Client: How can a small helical binder cover a greasy patch while accommodating the polar and charged groups around it? The target is an ArnR1-like winged helix-turn-helix domain-containing protein from Candidatus Micrarchaeota.

Target: MLSIFARPKPCRIMLLLRDSEGSWHLSKLAKSSDTTYVYVTHLITMMQKNGLVIIEAKGKKRIVKLTEKGQKIANIINELKNATEGERIK

Starting binder: MEEEEEAAEETVKAIRNIVLKIIAIAILYGPVDPEVIEKLEKIIKKIIKKIKKIAKKKKKKKKKKKKD

Co-folded model of the target and the binder:
């Protein structure tokens, strides 16, 4: 219950996509966000509808990238993470 | 005491989790336009500021009790 929503998957996926050097195809996103391929596909489709991501074909793979809007939201999430994460480790 | 520090950490964690859920809803169900993004940026900065004040306030009360 709380473990399912301890870190919302949409926010975690947005954080992963901040790494522009990564080739973020759907199965890699699912693995890295600890969720299913079907669920990630659903989330990415909704994000695309809201203009936050695009899907580009690179050969036979489809790569997910942030739009300008998506980048701004991902940066906000990262600021929140940094503000709270720095107090946890020590 | 360590119990007070643990309570402050739980409060910060709860606030972070609530804000992340709100952001997740905005991501999935929108609308997400430049005005919404600007408002989110302002709200997040305010929340981060309040989180830092809570941690600082707990340290101040610890010192005051010691002096009394």
């Amino acid at each position: 219950m709380l473990s399912i929503f301890a870190r919302p998957k949409p926010c975690r996926i947005m954080l992963l996509l901040r790494d522009s050097e990564g080739s973020w195809h759907l199965s890699k996103l699912a693995k890295s966000s600890d969720t299913t391929y079907v669920y990630v596909t659903h989330l990415i489709t909704m994000m695309q509808k809201n203009g936050l991501v695009i899907i580009e074909a690179k050969g036979k793979k489809r790569i997910v990238k942030l739009t300008e809007k998506g980048q701004k939201i991902a940066n906000i999430i990262n600021e929140l993470k940094n503000a709270t994460e720095g107090e946890r480790i020590k | 005491m360590e119990e007070e520090e643990e309570a402050a950490e739980e409060t910060v964690k709860a606030i972070r989790n609530i804000v992340l859920k709100i952001i997740a809803i905005a991501i999935l169900y929108g609308p997400v336009d430049p005005e919404v993004i600007e408002k989110l940026e302002k709200i997040i900065k305010k929340i981060i500021k309040k989180i830092k004040k809570i941690a600082k306030k707990k340290k101040k009360k610890k010192k005051k009790k010691k002096k009394d």

Consultant: The binder lays two helices and their connecting loop across mostly hydrophobic target helices. Everything here, structure and outcome alike, comes from computation rather than measurement. Each mutant edits the parent, the best binder so far.

Client: Consider Leu28Ile, Gly30Thr and Ile51His. Do they raise, lower or preserve predicted binding?

Consultant: They lower it sharply, leaving no reliable pose. The parent's Leu28 rests against target Pro10, Leu43 and Met46, loop residue Gly30 lies near target Asn50, and Ile51 meets target Thr84. Branching near the backbone may suit 28 or 30 poorly.

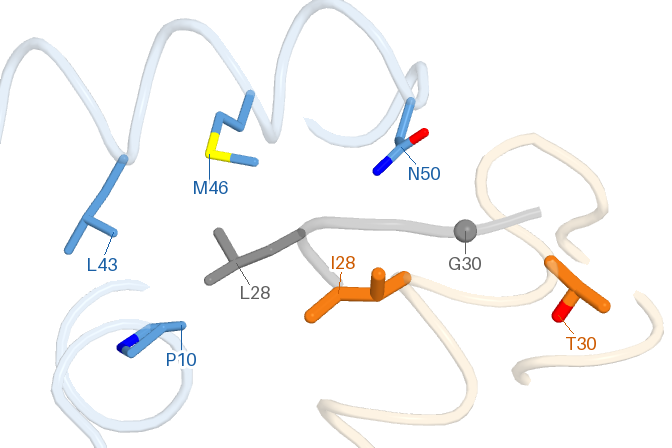
Leu28Ile and Gly30Thr on the parent's pose near target Pro10, Leu43, Met46 and Asn50, with old side chains gray, new ones orange and target residues blue. Only one of the repeated predictions is pictured each time, with dashes for its possible hydrogen bonds; the text goes by what most predictions agree on, which may be fewer bonds.

Client: Indicate whether Leu20Tyr, Gly30Pro and Lys50Thr raise, lower or preserve predicted binding.

Consultant: They roughly preserve it, so the parent stays. On the first helix, Tyr20 keeps leucine's contacts, reaches target Arg7 and hydrogen-bonds to target Glu85. Binder Val32 and Ile37 lose packing, perhaps cancelling that gain.

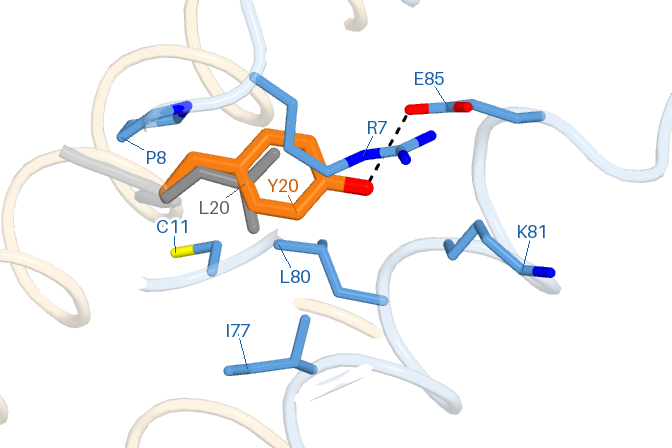
Leu20Tyr near target Arg7, Pro8 and Glu85.

Client: Which direction does predicted affinity move with Leu20Ile and Gly30Asp?

Consultant: Steeply downward, with no dependable pose. Isoleucine may fit badly where leucine meets target Pro8, Cys11 and Leu80, or aspartate may disturb the loop.

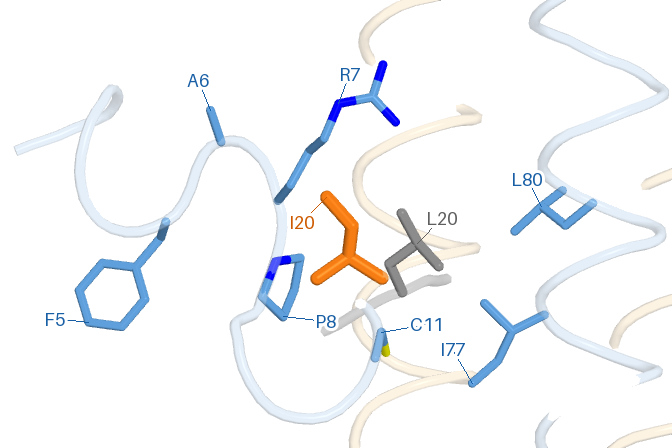
Leu20Ile on the parent's pose near target Pro8, Cys11 and Leu80.

Client: Do Ala26Ser, Ile27Leu and Glu41Asp strengthen the modelled hold?

Consultant: No, it weakens. Leu27 trades target Met47 for Met14, while Ser26, like alanine, only grazes the target. Asp41 sits close to target Glu79, so repulsion may contribute.

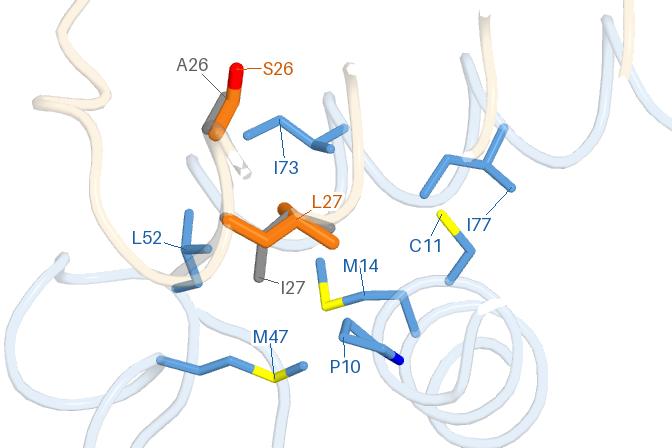
Ile27Leu and Ala26Ser near target Pro10, Met14 and Met47.

Client: Consider Tyr29Ser and Pro34Glu. What happens to predicted binding?

Consultant: It rises, and this becomes the parent. Ser29 gives up tyrosine's packing on target Met46, but Glu34, on the second helix, forms a salt bridge with target Lys72, where proline had no steady contact. The backbones of binder Gly30 and Val32 also gain hydrogen bonds to target Asn50. These polar links plausibly outweigh the lost packing.

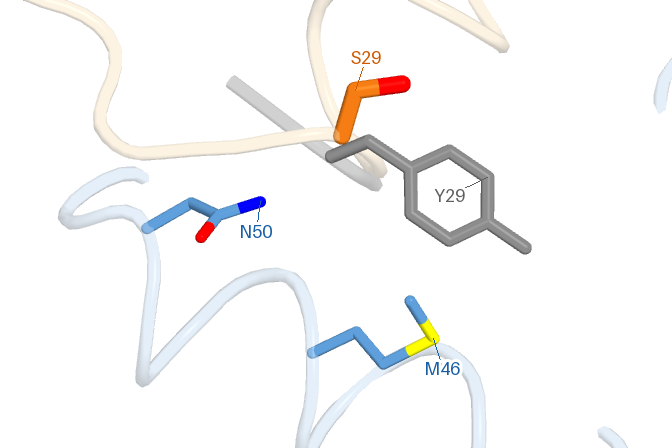
Tyr29Ser near target Met46 and Asn50.

Client: Indicate how Leu40Gln, Ile44Leu and Ile51Leu affect predicted binding.

Consultant: They lower it greatly, and no convincing pose remains. On the parent's second helix, Leu40 skims target Ile73 and Ile76, and Ile44 packs against the latter. Polar glutamine or reshaped side chains may spoil that greasy face.

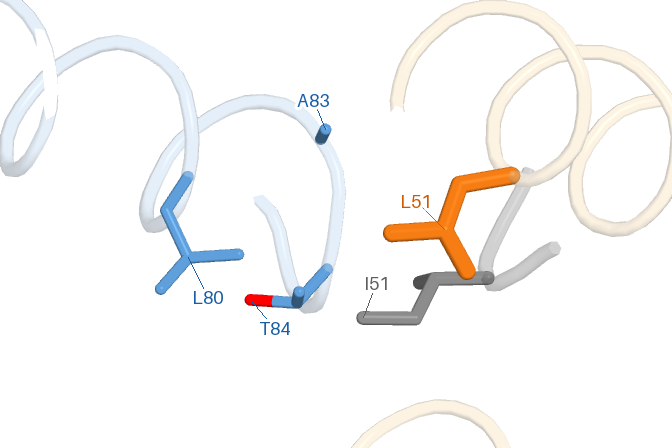
Ile51Leu near target Leu80, Ala83 and Thr84.

Client: Which way does predicted affinity go with Ile18Thr, Leu20Tyr and Ala24Val?

Consultant: Upward, and all three carry forward. Tyr20 adds target Phe5 and Arg7 to its packing and hydrogen-bonds to target Glu85. Val24 spans target Pro8 and Pro10, where alanine reached only Pro10; Thr18 has no steady contact. Tyrosine appeared earlier without a net gain, so the combination probably matters.

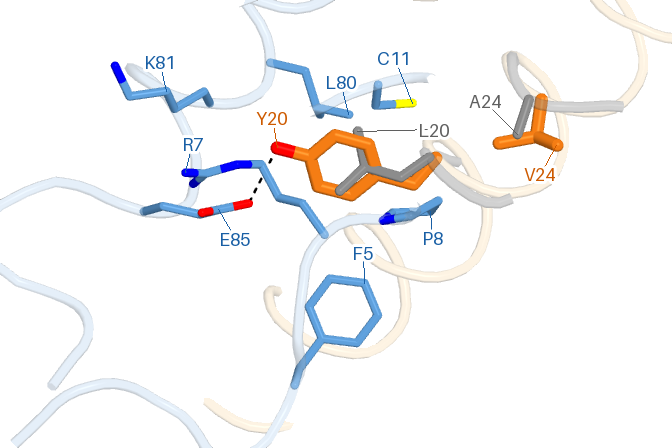
Leu20Tyr and Ala24Val near target Phe5, Arg7, Pro8 and Glu85.

Client: Do Glu34Asn and Ile37Lys tighten the predicted grip?

Consultant: No, it gets far weaker, without a trustworthy pose. Asparagine cannot make the salt bridge, and lysine brings positive charge where Ile37 packed against target Lys69, Lys72 and Ile73. Both plausibly hurt.

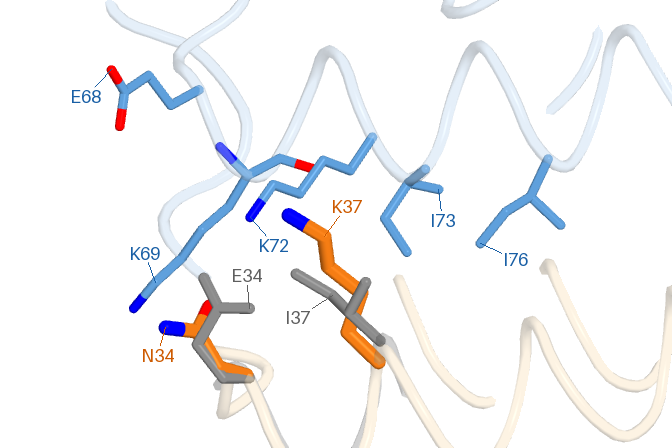
Ile37Lys and Glu34Asn on the parent's pose near target Lys69, Lys72 and Ile73.

Client: Consider Ile23Val, Ile27Asn and Leu28Met. Is binding predicted to rise, fall or hold?

Consultant: It falls heavily, with no credible pose. In the parent these positions touch target Ile77, Leu52 and Met46, respectively. Shortening 23 and making 27 polar probably erode the hydrophobic core.

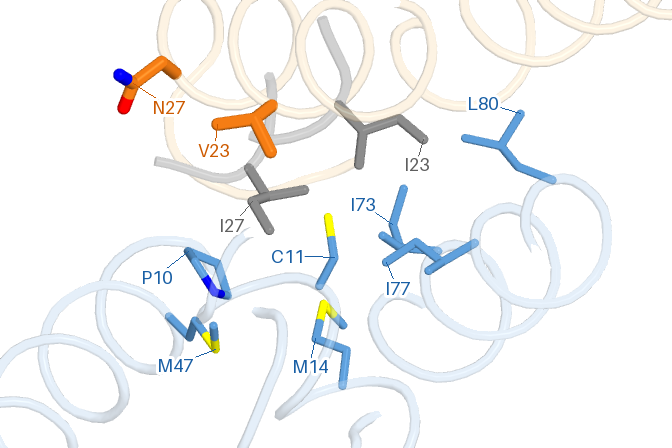
Ile27Asn and Ile23Val on the parent's pose near target Met14, Ile73 and Ile77.

Client: Indicate what Arg16Tyr, Gly30Ser and Pro31Arg do to predicted binding.

Consultant: They lower it greatly. Tyr16 swaps arginine's contact with target Glu85 for target Leu80, and Arg31 finds no steady partner. Ser30 keeps its backbone bond, but binder Val32 and Tyr20 lose hydrogen bonds to target Asn50 and Glu85, respectively, which may explain the drop.

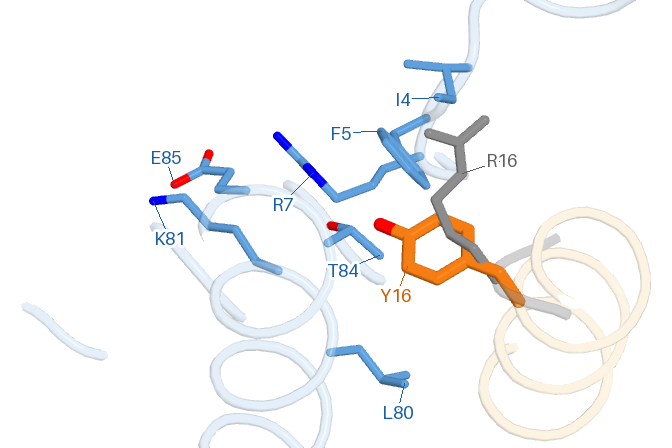
Arg16Tyr near target Phe5, Leu80, Thr84 and Glu85.

Client: Where does predicted affinity move with Glu34Ile, Ile37Met and Ala55Val?

Consultant: Downward. Ile34 forfeits the salt bridge, Met37 keeps target Ile73 but loses both target lysines, and Val55 merely brushes target Ala83. Binder Val32 also loses its bond to target Asn50. Grease seems a poor substitute for charge pairing here.

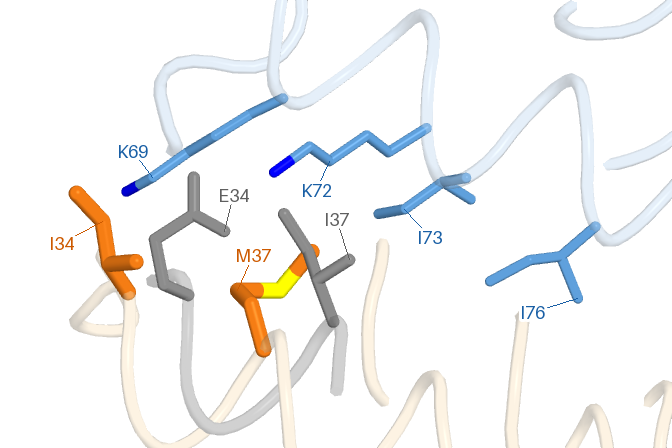
Ile37Met and Glu34Ile near target Lys69, Lys72 and Ile73.

Client: Do Val12Ala, Arg16His and Leu40Tyr strengthen predicted binding?

Consultant: No, it weakens drastically, and the pose becomes uncertain. The parent's Val12 and Arg16 both lean on target Thr84. Shorter replacements may lose that support, or bulky Tyr40 may crowd target Ile73 and Ile76.

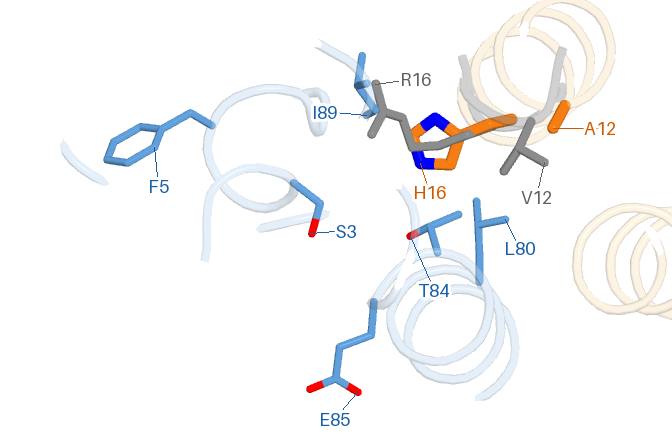
Arg16His and Val12Ala near target Phe5, Thr84 and Glu85.

Client: Consider Leu28Phe and Ile51Val. How does predicted binding respond?

Consultant: It holds about level, and the parent stays. Phe28 adds target Pro10 and Met47 to Met46, and Val51 settles against target Thr84. The ring fits, but these contacts don't explain why nothing improves.

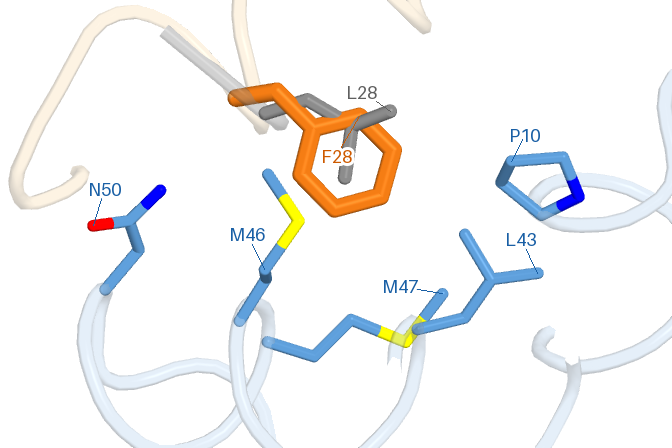
Leu28Phe near target Pro10, Met46 and Met47.

Client: Indicate whether Val19Ala, Leu28Met and Ile47Ala raise, lower or preserve predicted binding.

Consultant: They raise it, giving a new parent. Flexible Met28 reaches target Leu43 as well as Met46, Ala19 still touches target Leu80, and position 47 stays off the interface. Binder Ile27 and Ile48 gain packing, though Tyr20 loses its hydrogen bond. Better hydrophobic fit is plausible, but Met28 also appeared in a much weaker mutant and cannot take sole credit.

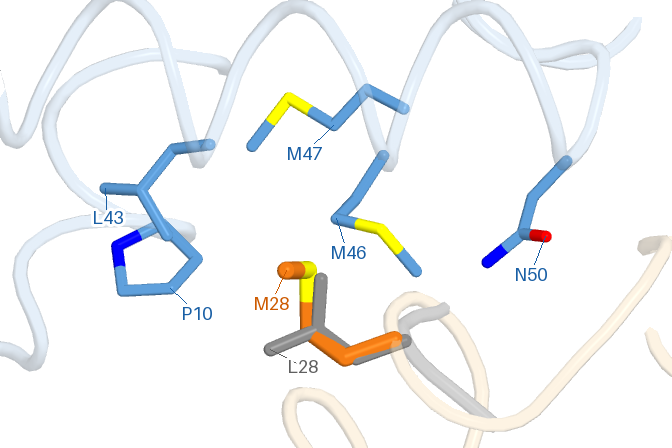
Leu28Met near target Leu43 and Met46.

Client: Which direction does predicted affinity take with Ala19Val, Ile37Leu and Ile44Met?

Consultant: Downward. Val19 still meets target Leu80, Leu37 loses target Lys69, and Met44 extends beyond target Ile76 to Glu79 and Leu80. With packing also gained, the contacts leave the decline unexplained.

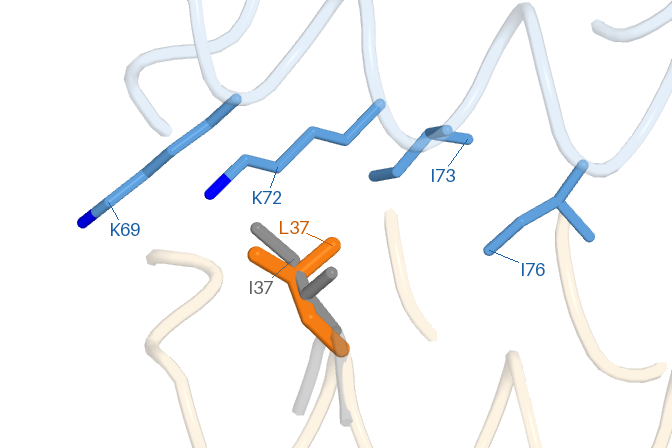
Ile37Leu near target Lys69, Lys72 and Ile73.

Client: Do Lys21Arg, Ile22Val and Ala55Ile strengthen the modelled hold?

Consultant: No, it stays roughly where it was, and the parent is unchanged. Positions 21 and 22 have no steady contact before or after, and Ile55 only skims target Ala83.

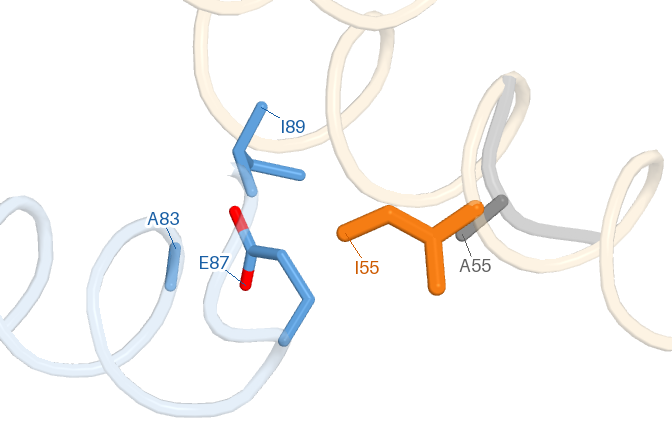
Ala55Ile near target Ala83, Glu87 and Ile89.

Client: Consider Lys21Arg and Gly30Pro. Do they raise, lower or preserve predicted binding?

Consultant: They lower it. Arg21 again has no steady contact, which points toward proline. Lacking a backbone NH, Pro30 packs against target Asn50 instead of hydrogen-bonding, and binder Val32 loses its bond there too. Proline's earlier tolerance came in a parent without those bonds.

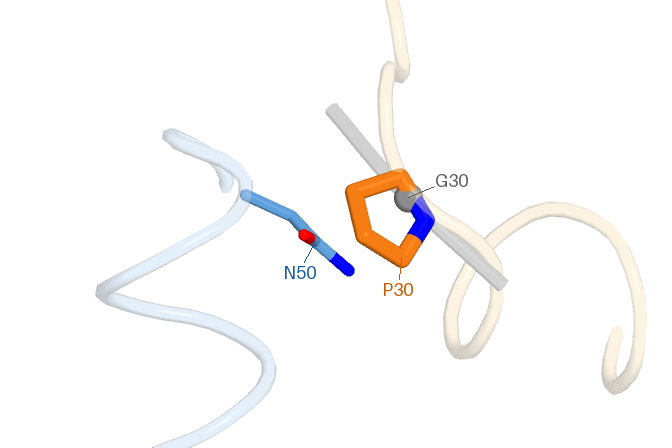
Gly30Pro beside target Asn50.

Client: Indicate how Lys13Leu, Gly30Gln and Pro31Asp affect predicted binding.

Consultant: They lower it. Leu13 just brushes target Leu2 and Ser3. Both loop bonds to target Asn50 disappear, and new hydrogen bonds from binder Arg16 and Tyr20 apparently don't compensate.

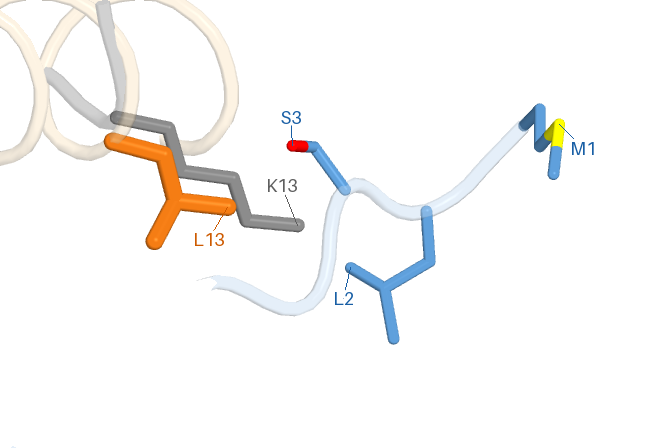
Lys13Leu near target Met1, Leu2 and Ser3.

Client: Which design is best overall?

Consultant: The one carrying Ile18Thr, Val19Ala, Leu20Tyr, Ala24Val, Leu28Met, Tyr29Ser, Pro34Glu and Ile47Ala. It is predicted to bind far better than the start, with a confidently modelled interface.

Final binder: MEEEEEAAEETVKAIRNTAYKIIVIAIMSGPVDEEVIEKLEKIIKKAIKKIKKIAKKKKKKKKKKKKD

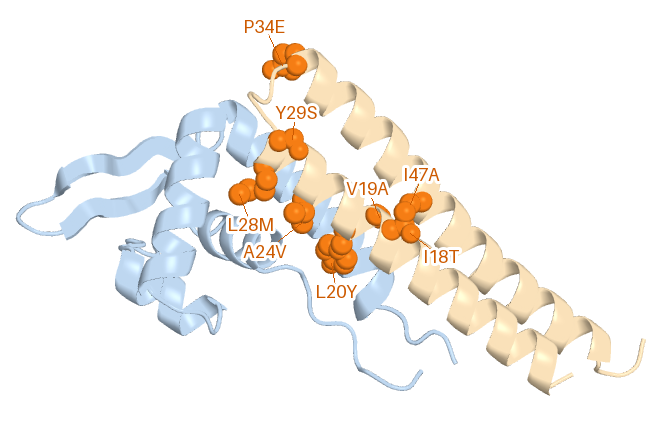
The final complex, target pale blue and binder pale orange, with side chains that differ from the start as orange spheres.

Client: What does this target want from a binder?

Consultant: The predictions favor a hydrophobic face secured by polar links. On the first helix, that means Tyr20 and Val24 over the target's Arg7 to Pro10 stretch, Ile23 and Ile27 in the core, and a sizeable nonpolar residue such as Met28 against target Met46. Arg16 covers target Thr84. On the second helix, isoleucines at 37, 44 and 48 follow the target helix from Lys69 to Ala83.

They also favor Gly30, whose backbone joins Val32's in bonding to target Asn50, and acidic Glu34 opposite target Lys72. They argue against disturbing that loop, making the core polar, or placing like charges near target Lys72 or Glu79. Even leucine and isoleucine may not be interchangeable. Since the edits come in groups, these individual preferences remain inferences.